The target is the bacterial large ribosomal subunit protein uL22.

Target sequence: MEVKARLRYLQASPQKVRLVADLIRGKDVQEASNILQLSKKSAARPVHKLLKSAVANAENREETVDIDRLFIKEIWVDPGPTLKRIRAQPMGRAFRILKRQSHLTIKLDTRKGETES

Starting nanobody (VHH), numbered sequentially along the chain: EVQLVESGGGLVQPGGSLRLSCAASGFVFIFFLMSWVRQAPGKGLEWVATIQGLRGKTDYVDSVKGRFTISRDNAKKSLYLQMNSLRAEDTAVYYCAKHTRSRRYSFYRGQGTLVTVSS

Predicted complex (target, then binder):
């Protein structure tokens, strides 16, 4: 059973977001939540919000969901649009600054604990 | 390890009120659907009320609608049951329950807190 959530137009570069995503890939949702809450990285906060959204989607399913067995099956980052900003500098010059954005997708699934016995 | 500690039970007259509390630890409280269940003397467990972790949606057994209010404080990892207009048939041991699944099946519970409603 698979549950998805997506965050578009996150104001962080894909490289920064991927560093946070890599910390939690494959982890149980409870462990991932603890990692994200303790992290000092700026991208941890929006990633944590997305994880909560995915768990809430699982909570609302008609089918029985074992949240204790829910884990991050997939998490990936796509580049979003790059914004161009103009910054004035002393002496009347202007410079262009690039602001990168990210699209983050998370998929949760339940672990298969029922092995044949 | 999941720990649930209920408190706030006692003896109360019919028509009275009590507020039950449950302190939770050992799990990420905000992720889990929580319930109150009760067991009257000599009877089986009866579900009373349920509250969702993240969205906060509530549901109640018909016999307590309008009299009982379930709530939670996710920051304090606490679950509450406000019981008003108590009746003799509300006499039971009340348990705080953490569900292991989103709808049904097994749950963890504490030792319970006794509520006695009598003259």
């Amino acid at each position: 059973m698979e549950v998805k959530a997506r965050l578009r137009y996150l104001q962080a570069s894909p490289q920064k977001v991927r560093l946070v995503a890599d910390l939690i890939r494959g982890k149980d949702v409870q462990e991932a939540s603890n990692i994200l809450q303790l992290s000092k990285k700026s991208a941890a906060r929006p990633v944590h919000k997305l994880l909560k959204s995915a768990v809430a989607n699982a909570e609302n399913r008609e089918e029985t969901v074992d949240i204790d067995r829910l884990f991050i099956k997939e998490i990936w980052v796509d580049p979003g649009p790059t914004l161009k900003r103009i910054r004035a500098q002393p002496m009347g010059r202007a410079f262009r600054i690039l602001k990168r954005q990210s699209h983050l997708t998370i998929k949760l699934d339940t672990r298969k604990g029922e092995t044949e016995s | 390890e999941v720990q649930l500690v209920e408190s706030g039970g006692g003896l109360v007259q019919p028509g009275g009120s009590l507020r039950l509390s449950c302190a939770a630890s050992g799990f990420v409280f905000i992720f889990f659907l929580m319930s109150w269940v009760r067991q009257a003397p000599g009877k089986g467990l009866e579900w009373v009320a349920t509250i969702q972790g993240l969205r906060g949606k509530t549901d109640y057994v018909d016999s307590v609608k309008g009299r009982f209010t379930i709530s939670r404080d996710n920051a304090k990892k606490s679950l509450y049951l406000q019981m008003n207009s108590l009746r003799a048939e509300d006499t039971a041991v009340y348990y705080c329950a953490k569900h292991t699944r989103s709808r049904r099946y097994s749950f963890y519970r504490g030792q319970g807190t006794l509520v006695t409603v009598s003259s």

All structures and effects on binding described here are computed predictions, not measurements.

## Variant 1

The first mutation is F to K at position 32, in the binder's CDR1, where the phenylalanine rests against target Q30, I67 and D68. The variant underperforms the starting design in silico, so the start remains the incumbent. No reliable binding pose emerges. Lysine could in principle pair with target D68, but its flexible, charged chain probably replaces the ring's packing surface poorly.

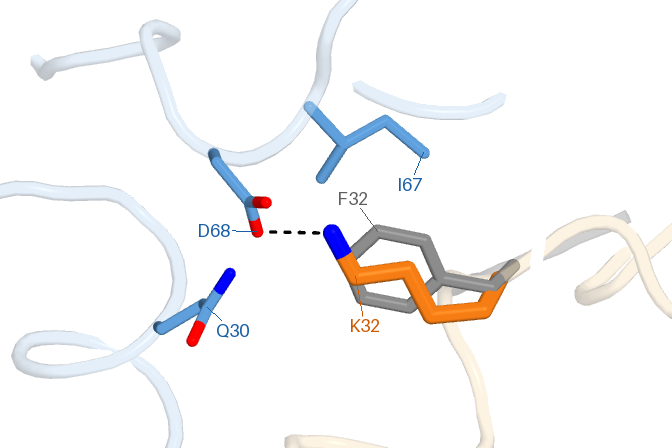
F to K at position 32, with the old side chain in gray, the new one in orange and target Q30, I67 and D68 in blue. Only one of the repeated predictions is pictured each time, with dashes for its possible hydrogen bonds; the text goes by what most predictions agree on, which may be fewer bonds.

## Variant 2

The mutation I to E at position 30 replaces a CDR1 residue lying against target K52. The calculation favors this variant, which becomes the incumbent. Binder E30 keeps the packing and adds a salt bridge to the lysine, while the backbone of binder R55 gains a hydrogen bond to target E59. Charge complementarity is the likely benefit.

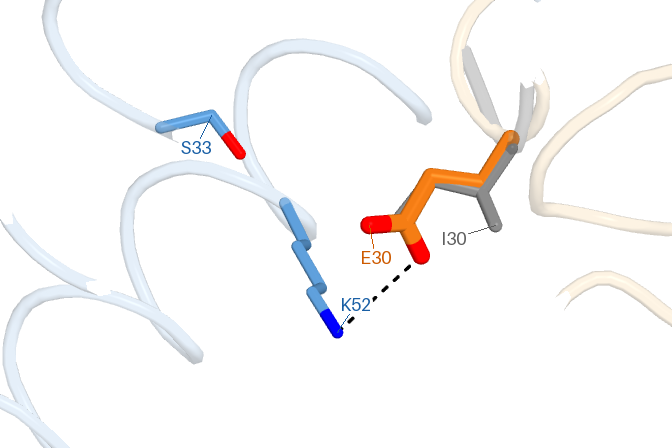
I to E at position 30, with target S33 and K52.

## Variant 3

In CDR1, L to I at position 33 alters a residue with no persistent target contact. Predicted binding is essentially unchanged, and the incumbent keeps its leucine. The isoleucine only grazes target E59, which suggests that neither isomer contributes much to the interface.

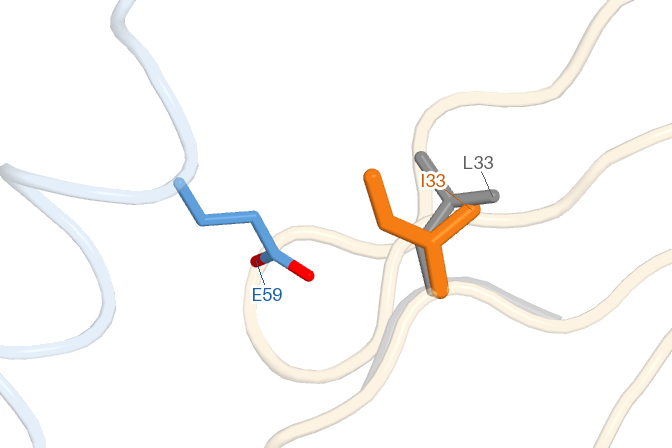
L to I at position 33, with target E59.

## Variant 4

This variant combines F to M at position 31 with G to R at position 53. The CDR1 phenylalanine contacts target V29, Q30, S33, V55 and I67, and the CDR2 glycine hydrogen-bonds through its backbone to target E59. The result is a far poorer predicted binder than the incumbent and is set aside. It cannot be placed reliably on the target. Lost aromatic packing or crowding by arginine could be responsible, but the two effects are not separated.

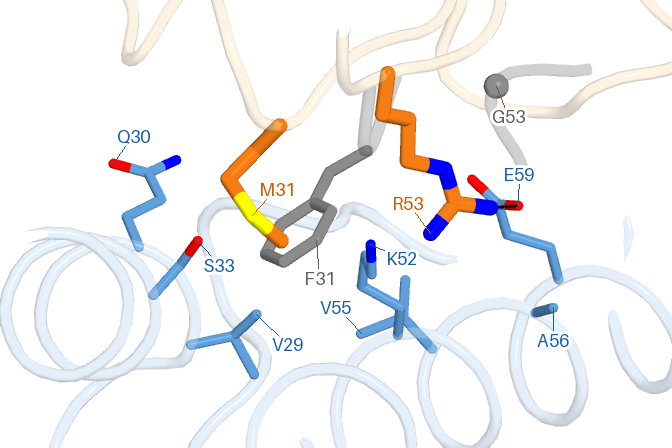
F to M at position 31 and G to R at position 53, with target V29, Q30, S33, K52, V55, A56 and E59.

## Variant 5

A single mutation, F to V at position 31, removes the ring that meets target V29, Q30, S33, V55 and I67. It is expected to hurt binding severely, and the incumbent stands. The model gives no dependable pose. Valine is hydrophobic but probably too short to span this patch, which draws on two target helices.

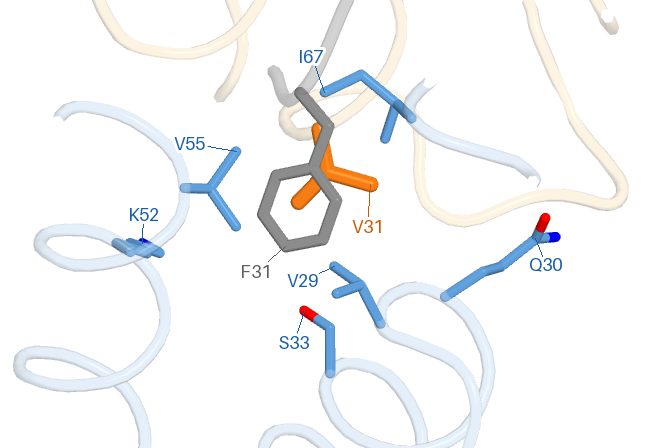
F to V at position 31, with target V29, Q30, S33, K52, V55 and I67.

## Variant 6

The same ring, seated near target V29 and V55, is replaced by the mutation F to Q at position 31. The calculation strongly disfavors the variant relative to the incumbent, which is retained. The bound arrangement is again uncertain. Glutamine reaches farther than valine, but its polar amide seems ill suited to a largely nonpolar patch.

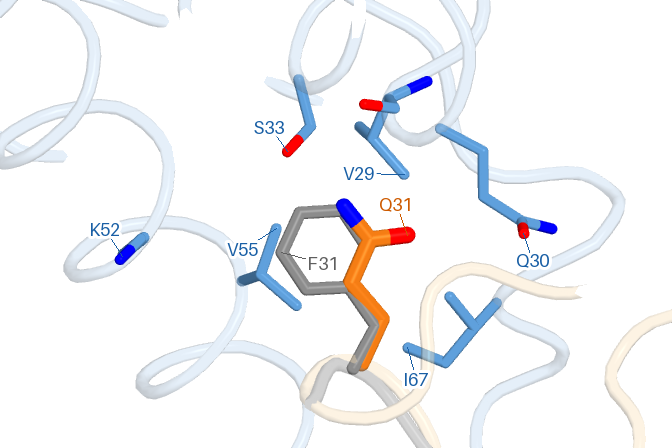
F to Q at position 31, overlaid on the earlier design's pose, with target V29, Q30, S33, K52, V55 and I67.

## Variant 7

The mutation V to Y at position 28 affects a CDR1 residue that touches target Q30 and S33 and hydrogen-bonds to that glutamine through its backbone. This variant is a poorer predicted binder than the incumbent and is dropped. No trustworthy pose is obtained. The much larger tyrosine may not fit against the helix without displacing the binder's backbone.

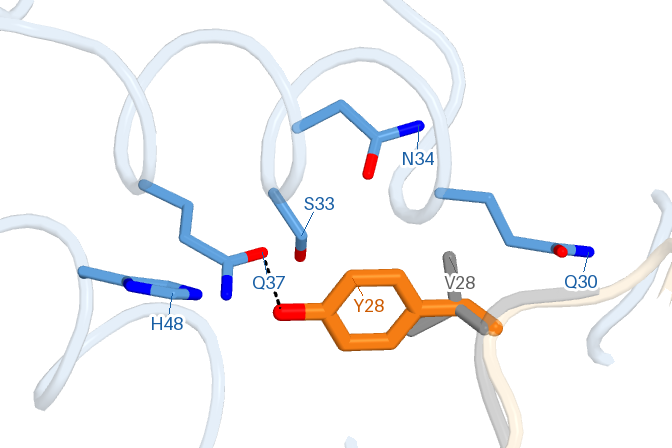
V to Y at position 28, with target Q30, S33, N34, Q37 and H48.

## Variant 8

Two CDR3 mutations come together: R to D at position 101 and S to T at position 102. In the incumbent, R101 lies against target T64 and D66 and hydrogen-bonds to the T64 backbone, whereas S102 has no stable partner. The pair outperforms the incumbent in silico, and both mutations are carried forward.

Binder D101 only brushes target T64, but T102 now packs against it. The threonine's added methyl group may help, although neither mutation can be credited alone. The contacts do not explain why losing the arginine's interactions is tolerated.

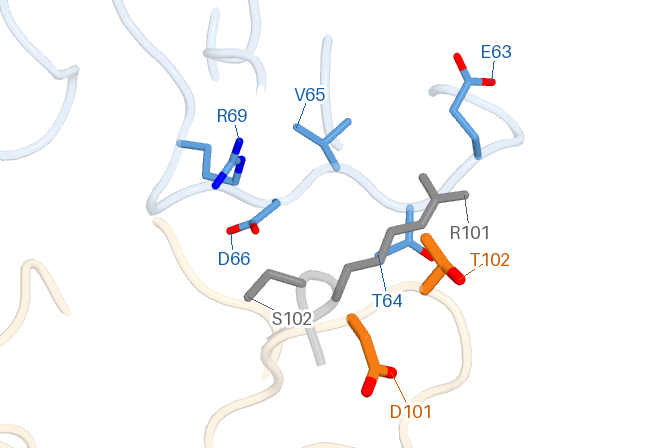
R to D at position 101 and S to T at position 102, with target E63, T64, V65, D66 and R69.

## Variant 9

On the new incumbent, F to T at position 31 replaces the side chain that covers target V29, Q30, S33, V55 and I67. The variant underperforms by a wide margin in silico and is not kept. Its pose is unresolved. Threonine is about as small as valine and more polar, so it probably leaves the hydrophobic patch poorly covered.

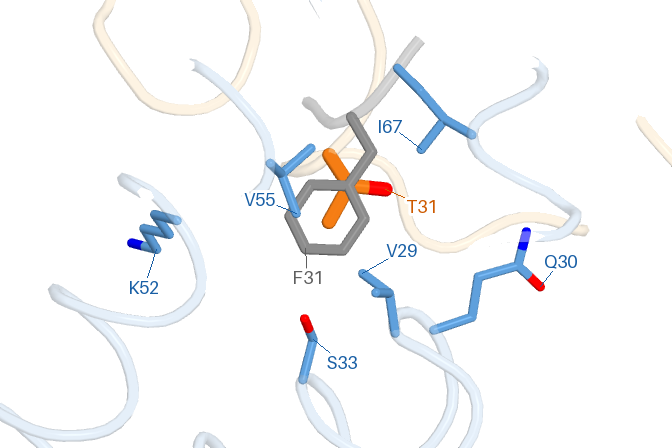
F to T at position 31, with target V29, Q30, S33, K52, V55 and I67.

## Variant 10

The mutation T to N at position 102 changes a CDR3 residue whose contact is with target T64. It is strongly favored by the calculation, and the variant becomes the incumbent.

Binder N102 hydrogen-bonds to the backbone of target A58, R61, E63 and V65 and packs against E59, T64 and V65. Its own main chain also bonds to that of V65. Elsewhere, binder R55 loses a hydrogen bond to the backbone of target A56. The target helix gives way to a loop near N102, and such junctions often leave backbone groups unpaired. An asparagine amide, both donor and acceptor, plausibly satisfies them well enough to outweigh the lost bond.

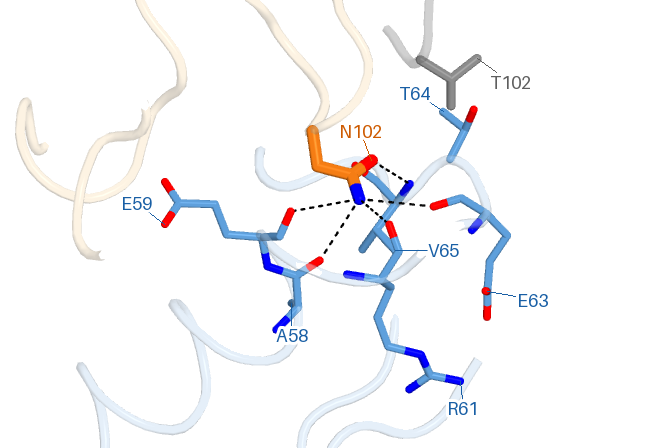
T to N at position 102, with the old binder overlaid on the new pose beside target A58, E59, R61, E63, T64 and V65.

## Variant 11

In CDR2, G to A at position 53 adds a methyl group where the binder's backbone bonds to target E59. The change is expected to hurt, so the incumbent keeps glycine. That bond survives, and binder F31 gains contact with target K52. However, binder L54 and R55 lose their backbone hydrogen bonds to target E59, and L54 no longer touches target V55. Even a small side chain appears to shift the loop at its neighbors' expense.

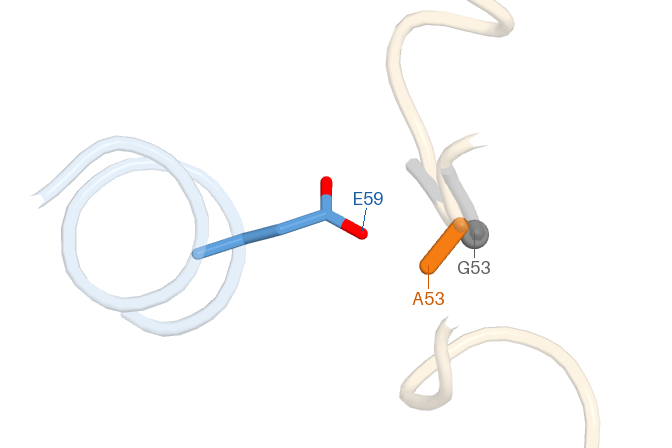
G to A at position 53, with target E59.

## Variant 12

The mutation N to S at position 102 removes the amide that engages the backbone of target A58, R61, E63 and V65. A much poorer predicted binder results, leaving the incumbent in place. Serine makes only glancing contact with target D66. Its hydroxyl can form hydrogen bonds but probably lacks the reach and geometry to reproduce the network.

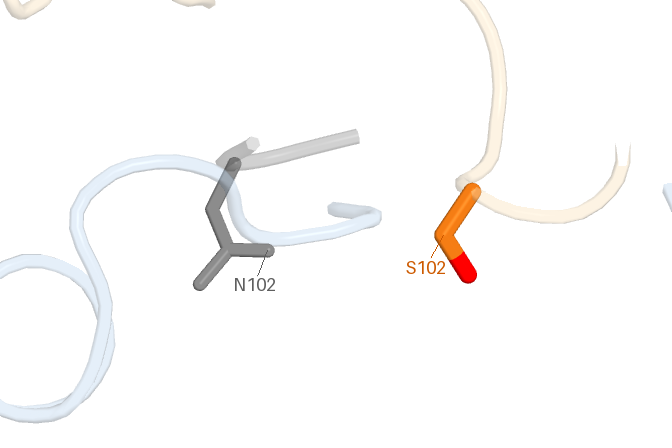
N to S at position 102, with the old binder overlaid on the new pose and no target residue near enough to draw.

## Variant 13

With F to Y at position 32, a hydroxyl is added to the ring lying on target Q30, I67 and D68. The calculation has no clear preference, and the incumbent is unchanged. Tyrosine preserves the packing and hydrogen-bonds to target Q30 and D68, while binder R55 regains its bond to the backbone of target A56. The new bonds may do little more than repay the cost of removing water from these polar groups.

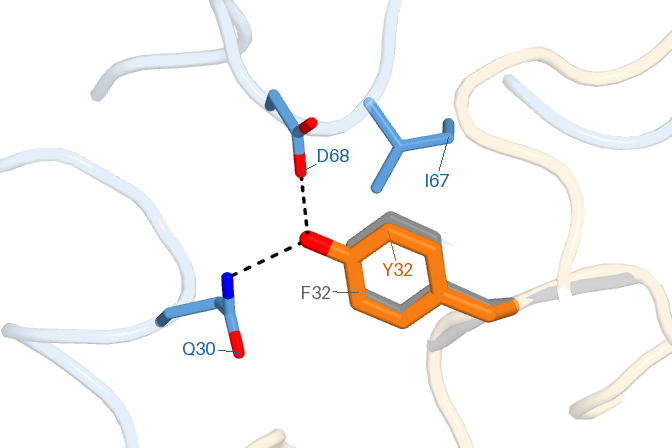
F to Y at position 32, with target Q30, I67 and D68.

## Variant 14

The mutation L to I at position 54 reshapes a CDR2 residue that sits against target K52, V55 and A56 and bonds through its backbone to E59. The variant performs about as well as the incumbent in silico and is not adopted. Isoleucine keeps all these contacts, suggesting that this helix surface accepts either branching pattern.

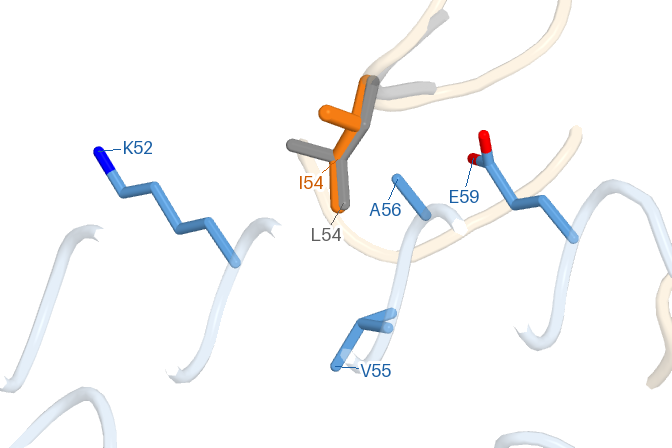
L to I at position 54, with target K52, V55, A56 and E59.

## Variant 15

Here, F to R at position 32 replaces the ring next to target Q30, I67 and D68. The mutation is heavily disfavored by the calculation, and the incumbent stays. No well-defined complex is predicted. Taken with lysine and tyrosine, this suggests that the site needs aromatic packing more than a positive charge near target D68, which already pairs with binder K98.

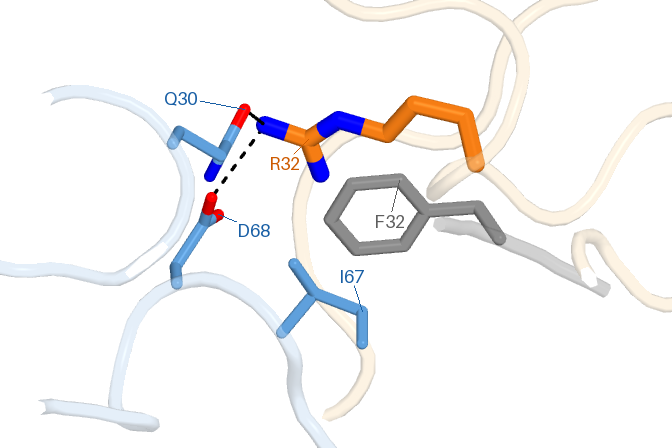
F to R at position 32, with target Q30, I67 and D68.

## Variant 16

The mutation F to N at position 31 exchanges a ring that, in this incumbent, contacts target V29, Q30, S33, L51 and V55. It is expected to hurt greatly and is not carried forward. The binder's placement is uncertain. Like glutamine, asparagine presumably offers too little nonpolar surface for the target's valines and leucine.

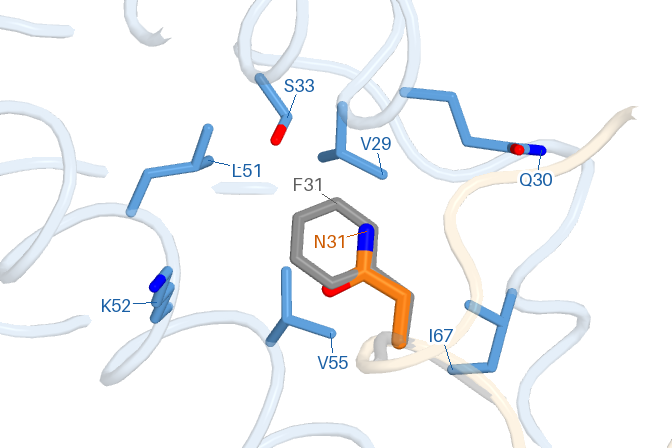
F to N at position 31, overlaid on the earlier design's pose, with target V29, Q30, S33, L51, K52, V55 and I67.

## Variant 17

In CDR3, N to R at position 102 replaces the residue bonded to the backbone of target A58, R61, E63 and V65. In silico, the variant greatly underperforms the incumbent, which is kept. Arginine finds no lasting target contact. Binder Q52 also loses its hydrogen bond to target N60, binder T100 its main-chain bond to target I67, and binder D101 its packing against target T64. Arginine is probably too long for the site and unsettles the surrounding interface.

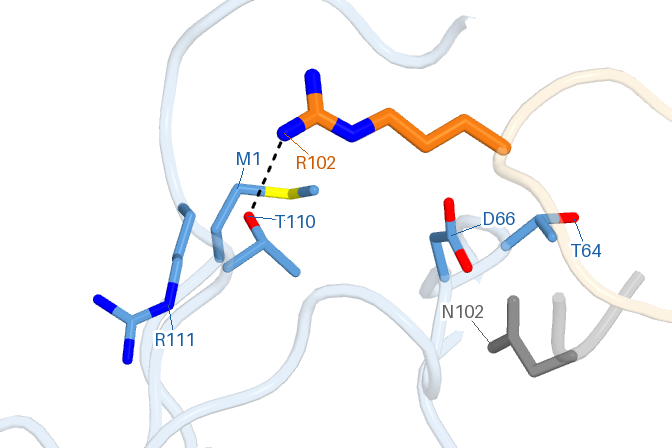
N to R at position 102, with the old binder overlaid on the new pose beside target M1, T64, D66, T110 and R111.

## Variant 18

This variant pairs F to H at position 31 with D to L at position 101. The phenylalanine touches target V29, Q30, S33, L51 and V55, and the aspartate rests on target T64. The calculation strongly disfavors the combination, so the incumbent holds. No reliable pose is found. A smaller, more polar ring at position 31 is a plausible cause, given the other substitutions there, but a contribution from the leucine cannot be excluded.

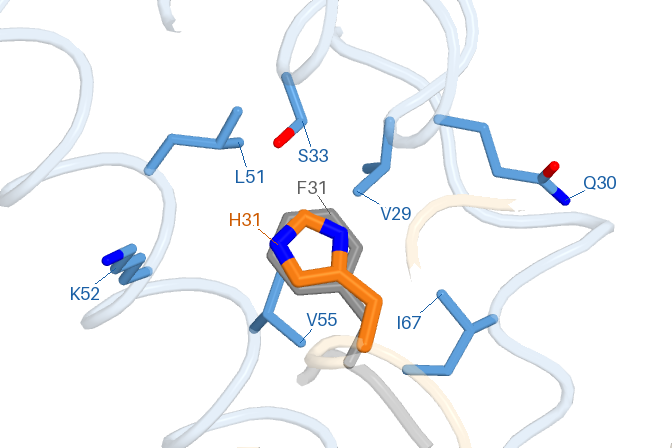
F to H at position 31, with target V29, Q30, S33, L51, K52, V55 and I67.

## Final design and target preferences

The best predicted binder in the series is variant 10, which far outperforms the start in silico. Its net mutations are I to E at position 30, R to D at position 101 and S to N at position 102.

Final sequence: EVQLVESGGGLVQPGGSLRLSCAASGFVFEFFLMSWVRQAPGKGLEWVATIQGLRGKTDYVDSVKGRFTISRDNAKKSLYLQMNSLRAEDTAVYYCAKHTDNRRYSFYRGQGTLVTVSS

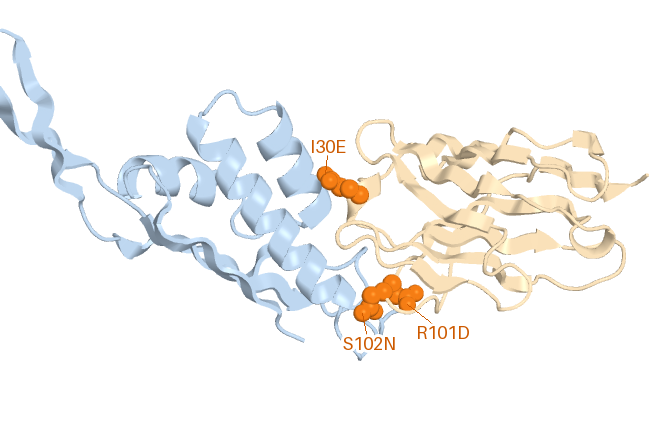
The whole final complex, with the target in pale blue, the binder in pale orange and side chains that differ from the start as orange spheres.

In CDR1, the predictions favor adjacent aromatic residues: phenylalanine at position 31, against target V29, L51 and V55, and phenylalanine or tyrosine at position 32, against target Q30, I67 and D68. Beside them, they favor glutamate at position 30 to pair with target K52, and compact valine over tyrosine at position 28.

In CDR2, the modelled interface prefers glycine at position 53, which appears to let the loop's backbone engage target E59, and accepts leucine or isoleucine at position 54. In CDR3, the clearest preference is asparagine at position 102, whose amide meets the target backbone where helix turns into loop. Binder K98 adds a salt bridge to target D68 and T100 a main-chain bond to target I67, although neither is varied. The separate value of binder D101 is unknown.

The predictions argue against smaller or polar residues at position 31, positive charge at position 32, added bulk at positions 28 and 53, and serine, threonine or arginine in place of asparagine at position 102.